# Substitutions in a minibinder against phage protein Gp37/Gp68

The target was phage protein Gp37/Gp68, or possibly one domain of it.

Target sequence: MNRTKIEWTDMSWNPVTGCLHDCEYCYARAISSRFKRSFEPEFHEKRIRQPLKENKSKRIFVCSMADLFGDWVDHEWIERVLHICKLSKQHTFQFLTKNPDRLLEFEFPDNCWIGCTAVDQEMYDKASVVLSQFDKQITFLSCEPLLGEIELDWLPDWLIVGACSNPKPLQPDKSWVLNMIDIVVSNKVPVFLKPNLKVVDHSCFKEFPVSRKVEVQASLY

Starting binder sequence: QDSKEEIKELAEELYELKKKIREVRRKMRRAGGGDRKKYRAIYRFYKRKLRKAQRKLKKLRKK

Co-folded model of the target and the binder:
Amino acid sequence: MNRTKIEWTDMSWNPVTGCLHDCEYCYARAISSRFKRSFEPEFHEKRIRQPLKENKSKRIFVCSMADLFGDWVDHEWIERVLHICKLSKQHTFQFLTKNPDRLLEFEFPDNCWIGCTAVDQEMYDKASVVLSQFDKQITFLSCEPLLGEIELDWLPDWLIVGACSNPKPLQPDKSWVLNMIDIVVSNKVPVFLKPNLKVVDHSCFKEFPVSRKVEVQASLY
Amino acid sequence: QDSKEEIKELAEELYELKKKIREVRRKMRRAGGGDRKKYRAIYRFYKRKLRKAQRKLKKLRKK
């Protein structure tokens, strides 16, 4: 496992690599296409047990350069990853996907945080439908890059907001960000504003959720 | 197998219902008089369908 420059996690763990997403803001895809190289999915047998070798509790971002829940990823590969998470209860495993529907095929250990990328209203709508199905895990949305106005009609346990850095810097409209902040603060949902977000003072919001959900919360909704 | 396909279909239905609910809510905010009452009725109808589909999806996933 590797140290990471990602501000909201401790380590990255990449037992699966490669990504077949066709998104404009994906730098890795753009480079692969320019060189006509395959960015094919690969399972790394030598990496799968790395979390078991770390005894100190860590926040671990799983597959930082890939989408583990892409339709192209072998179901067995995902099950092996989740099995290691279940065995490594001292750690918190953070998952982030652009393909939320695939999450519905799996059961997650309680030490998993389940996140979806949502850059606009369409991605948010799909993510919120799926994430609302996970009552036992911390859920989060990564609105990085924020490329459009999002009306939050369902709230995750945690919200990340950031600007676009690749391929070119692009800031969201300030009112989009302020509206999201107003809603999550009013509902006591922690928010993390990434340093690349320049339209607001991001230093005021470096918040994190609790590590695990309290099991008895049936009356809150 | 059949459960997996039904789960996928329900997730897509929920997504479409959320889009419809948002559109109706925006129309209701801008409407006056009788049109607002019409959009409120449509909103309540879609909200009820959404809640039913959410419950059904949770039940299917617990199997």

All structures and outcomes described here are computational predictions, not laboratory measurements.

## 1. Variant R26->Y

Binding was evaluated for R26->Y, which was predicted to help, and the variant became the incumbent. R26, on the binder's first helix, had formed a salt bridge with target E151, whereas tyrosine made no lasting contact. Binder E12 also came close to the like-charged target D101. Neither change explains the gain, although the lost bridge may have been dispensable, since binder R22, R25 and R29 also paired with E151 in the starting design.

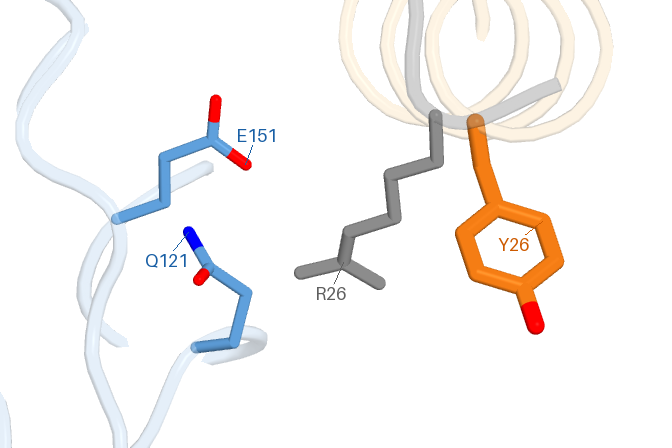
R26->Y near target Q121 and E151, with the old side chain in gray, the new one in orange and target residues in blue. Each close-up shows one of several predicted models, with close polar atoms joined by dashes; the text goes by what most predictions agree on, which may be fewer bonds.

## 2. Variant Y15->R

The predicted effect of Y15->R on binding, judged against the incumbent, was a large reduction. Y15, on the first helix, had hydrogen-bonded to target E122 and rested against E122, D125 and K126. With arginine, the binder could not be placed reliably. A flexible cation probably could not replace the ring's broad packing surface, and K126 may have repelled it. Y15 was retained.

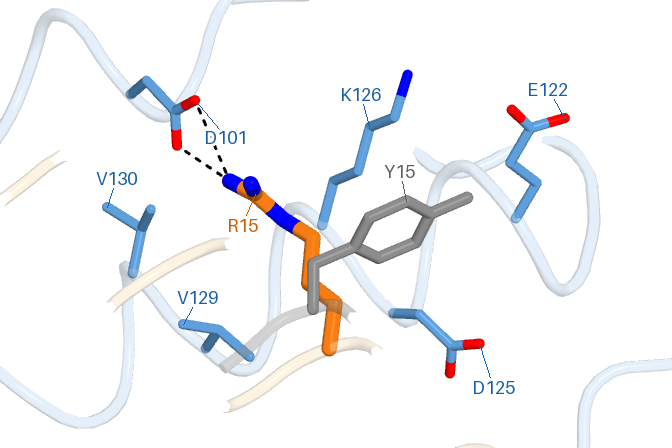
Y15->R with target D101, E122, D125, K126, V129 and V130.

## 3. Variant R22->K

Taken on its own, R22->K appeared strongly to disfavor binding in the prediction, and was discarded. R22, on the first helix, had packed against target Q121 and formed a salt bridge with D125. Lysine preserved the charge but left the binding mode uncertain, suggesting that arginine's reach or its flat, multiply hydrogen-bonding guanidinium group mattered.

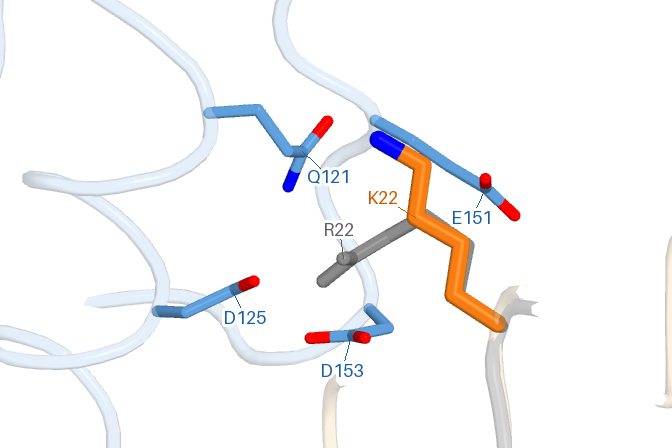
R22->K, overlaid on the incumbent's pose, with target Q121, D125, E151 and D153.

## 4. Variant E12->S

For the target, E12->S was computed to have essentially no effect. Serine removed the close approach between this first-helix glutamate and target D101 without forming a contact of its own. Repulsion between the two exposed carboxylates had presumably cost little, and the incumbent kept E12.

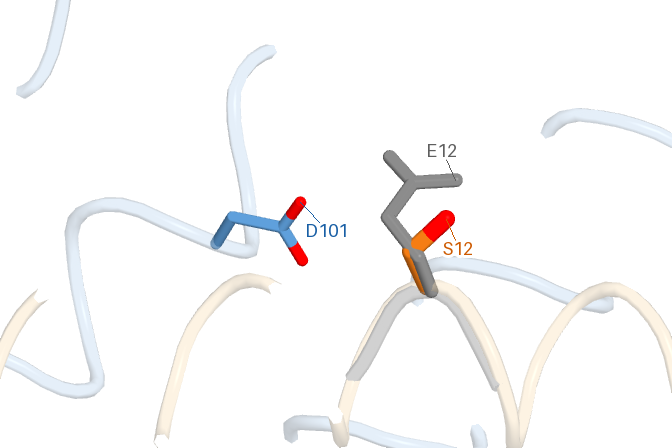
E12->S beside target D101.

## 5. Variant R22->V

With R22->V swapped in, the design was predicted to be a much weaker binder, and R22 stayed. No dependable arrangement of the complex emerged. Short, uncharged valine could not reproduce the salt bridge to target D125 and was unlikely to reach Q121. Its branched side chain is also less suited to a helix.

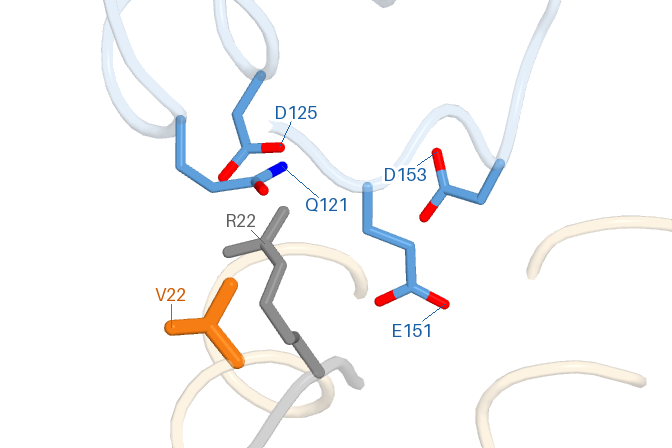
R22->V with target Q121, D125, E151 and D153.

## 6. Variant K18->R

Evaluation of K18->R indicated that it greatly hurt predicted binding, so it was rejected. K18, on the first helix, had lain against target D125 and V129, hydrogen-bonded to S128 and paired with D153. The arginine variant had no well-defined position on the target. The site plausibly accommodated lysine's compact ammonium tip but not a wider guanidinium group, so the two cations were interchangeable at neither position 18 nor 22.

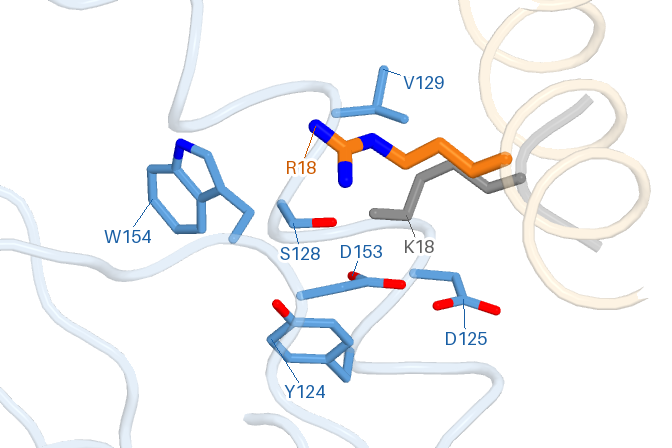
K18->R among target Y124, D125, S128, V129, D153 and W154.

## 7. Variant K4->R

Relative to the incumbent, the modelled effect of K4->R on binding was neutral. K4, near the binder's N-terminus, had only grazed target H75 and E105, and arginine found no persistent partner. Binder R61 gained a hydrogen bond to the backbone of target L104, without evident benefit. The position seemed peripheral, and K4 remained.

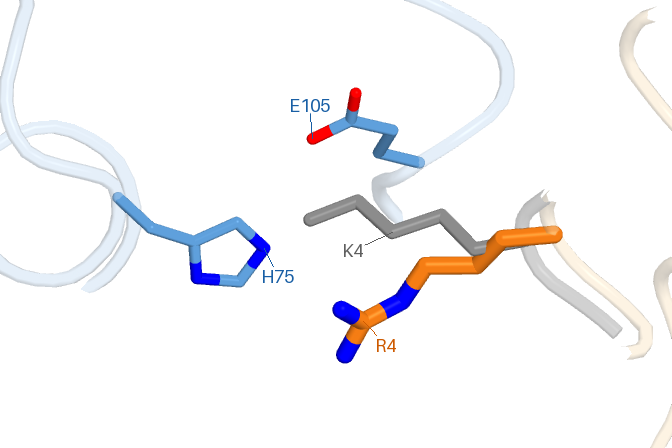
K4->R near target H75 and E105.

## 8. Variant Q54->L

By itself, Q54->L appeared to favor predicted binding, and it was carried forward alongside Y26. Q54, on the second helix, had merely brushed target S132 and Q133. Leucine packed against V129, while its backbone hydrogen-bonded to Q133. Binder Y15 also exchanged its packing on target E122 and D125 for contacts with D101 and V129, including a hydrogen bond to D101. Better burial of the nonpolar V129 was a likely source of the gain.

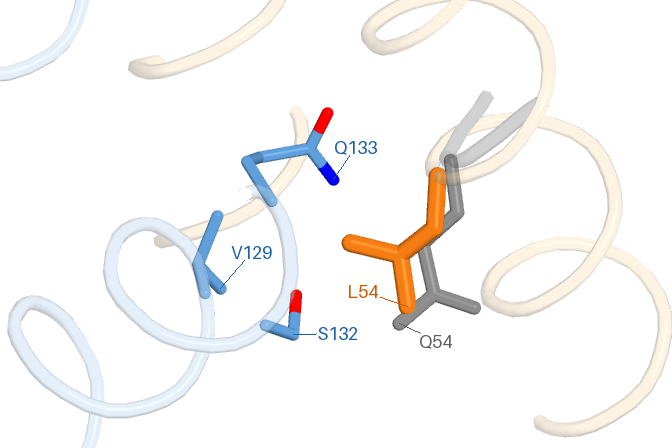
Q54->L with target V129, S132 and Q133.

## 9. Variant Y46->W

Y46->W made no appreciable difference to the computed interaction and was not adopted. Neither aromatic residue at this second-helix position made sustained contact with the target, so the larger ring presumably had no additional target surface to bury.

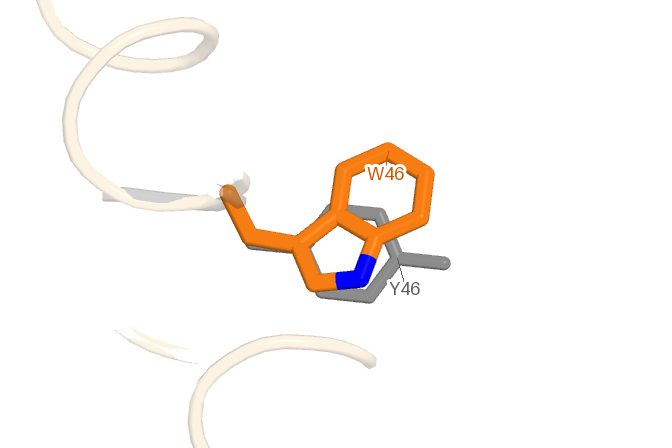
Y46->W, with no target residue close enough to be drawn.

## 10. Variant L54->D

Introducing L54->D yielded a far weaker predicted binder, and leucine was kept. Aspartate hydrogen-bonded to target Q133 but gave up the packing on V129. Binder Y15 lost its contacts with target D101 and V129 and returned to D125, and a salt bridge between binder R22 and target E151 did not compensate. The order of leucine, then glutamine, then aspartate suggested that this site rewarded nonpolar surface and penalized a partly buried negative charge.

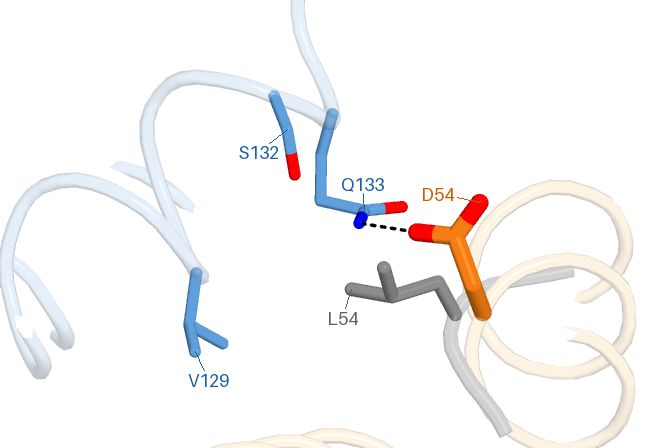
L54->D with target V129, S132 and Q133.

## 11. Variant L57->F

When L57->F was assessed, it severely harmed modelled binding and was set aside. L57, on the second helix, had packed against target Q133, but with phenylalanine the docking became unreliable. Since both residues are hydrophobic, the likelier cause was shape, with the rigid ring too bulky for the space.

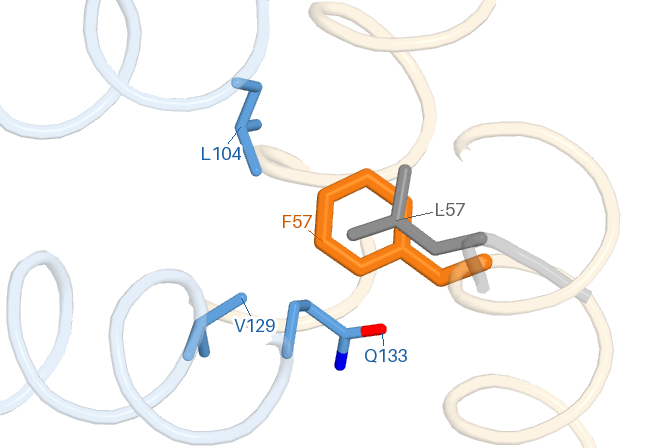
L57->F near target L104, V129 and Q133.

## 12. Variant A11->L

Judged against the incumbent, A11->L brought an improvement in predicted binding, and it joined Y26 and L54. A11, on the first helix, had scarcely reached target L104, whereas leucine packed against both D101 and L104. Binder L57 also gained contact with L104, while binder I7 lost it, and binder K58 and R61 ceased packing on target Q133. The longer side chain probably filled a gap around L104, outweighing those losses.

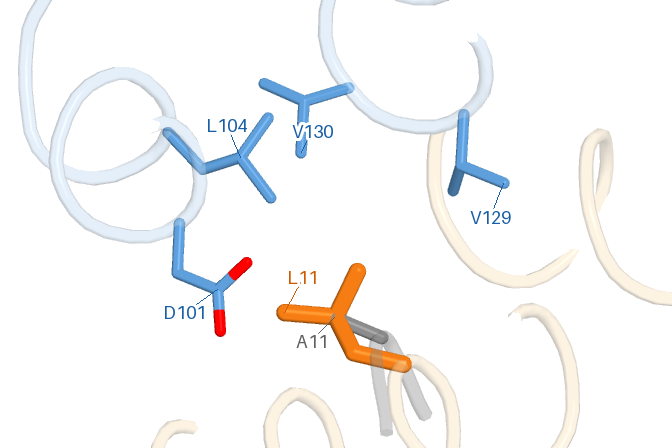
A11->L with target D101, L104, V129 and V130.

## 13. Variant K58->R

In isolation, K58->R appeared binding-neutral in the model, so K58 was retained. Arginine at this second-helix position preserved the salt bridge with target D135 and the hydrogen bond from the binder's backbone to Q133. It added packing on Q133 and a hydrogen bond to the backbone of S132, to no clear advantage. Either cation apparently sufficed here.

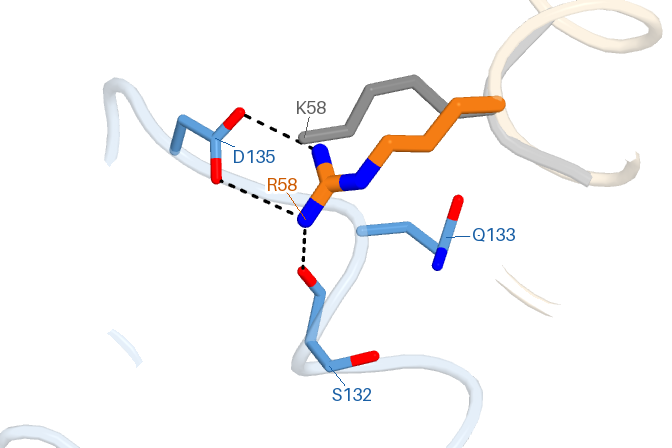
K58->R with target S132, Q133 and D135.

## 14. Variant R22->V

R22->V, now made in the incumbent carrying L11 and L54, was predicted to be highly unfavorable and was again rejected. The arginine's contacts with target Q121 and D125 gave way to a complex with no trustworthy orientation. Improved packing elsewhere evidently did not make them expendable.

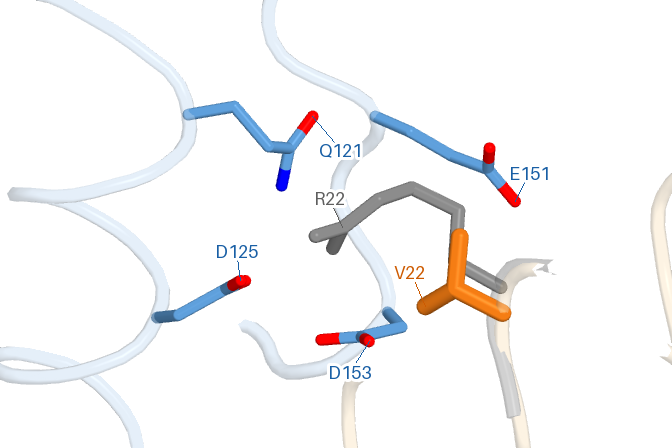
R22->V, superimposed on the incumbent's pose, with target Q121, D125, E151 and D153.

## 15. Variant K8->Q

With K8->Q in place, the design was expected to bind much like the incumbent, which was left unchanged. K8, on the first helix, had no stable target partner, while glutamine hydrogen-bonded to target D101. Such an exposed bond may do little more than replace one with water.

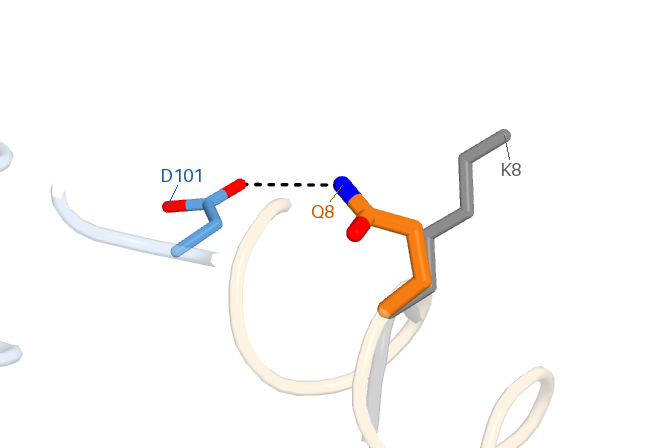
K8->Q beside target D101.

## 16. Variant R22->S

Binding was examined for R22->S, which was computed to hurt it markedly, and arginine was kept. Serine made only marginal contact with target Q121 and D125, losing the salt bridge. A bridge from binder R29 to target E151 and packing of binder R61 on target Q133 did not offset this. Together with lysine and valine, the result implied a need for arginine's combination of length, charge and geometry.

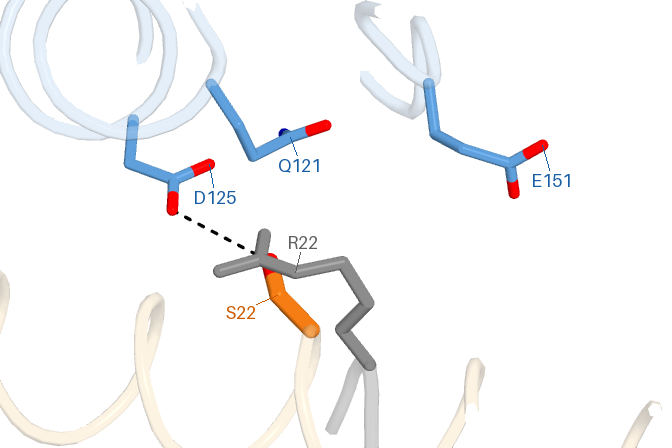
R22->S with target Q121, D125 and E151.

## 17. Variant L14->A

The effect of L14->A on predicted binding was negligible, and L14 stayed. Alanine at this first-helix position still packed against target V129. Binder K58 regained packing on target Q133, while binder L57 lost contact with target L104. Leucine's extra bulk seemed unnecessary, perhaps because binder Y15 and K18 also covered V129.

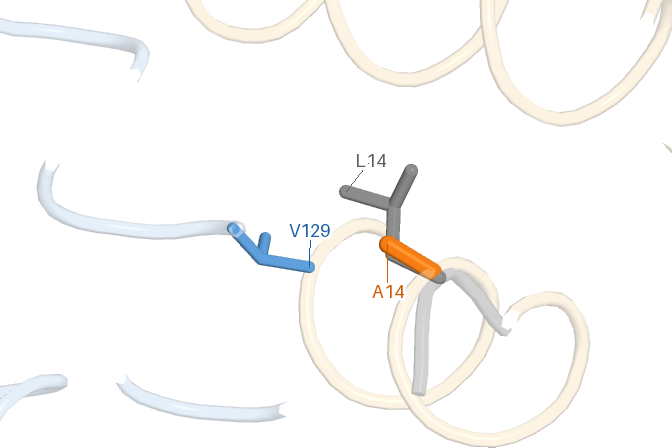
L14->A against target V129.

## The final design and the target's preferences

The best design combined A11->L, R26->Y and Q54->L. It was predicted to bind far better than the starting design, with a confidently modelled interface.

Final binder sequence: QDSKEEIKELLEELYELKKKIREVRYKMRRAGGGDRKKYRAIYRFYKRKLRKALRKLKKLRKK

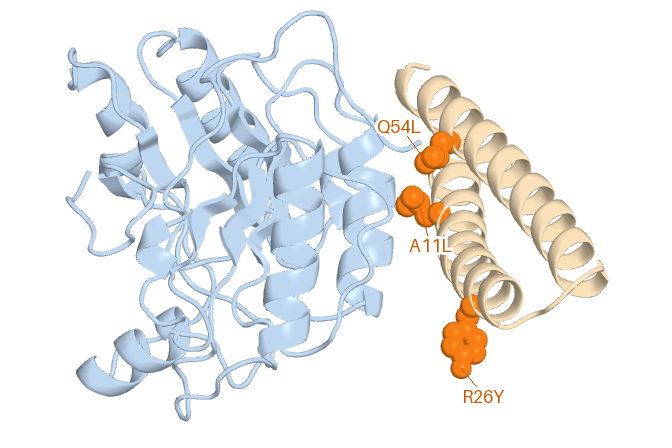
The final complex, with the target in pale blue, the binder in pale orange and the substituted side chains as orange spheres.

The predictions favored a closely fitted nonpolar patch bordered by specific polar contacts. Leucine suited binder position 11, against target D101 and L104, and position 57, against L104 and Q133. It also suited position 54, which first packed on target V129 but in the final model joined binder L50 against target Y221. Tyrosine at position 15 covered target D101, K126 and V129 and hydrogen-bonded to D101.

Among the charged positions, the models preferred lysine at 18, which bonded to target S128, D153 and Y221, and arginine at 22, against Q121 and D125. Position 58 accepted either cation opposite D135. Binder R25 paired with target E151, and binder R61 bonded to the backbone of target L104, F106 and Q133, although neither was varied. Tyrosine was preferred to arginine at 26 for reasons the contacts did not reveal, and the substitutions at 4, 8, 12, 14 and 46 mattered little.

The changes that the predictions disfavored were arginine at 15 or 18, any tested replacement of R22, a negative charge at 54 and an aromatic ring at 57.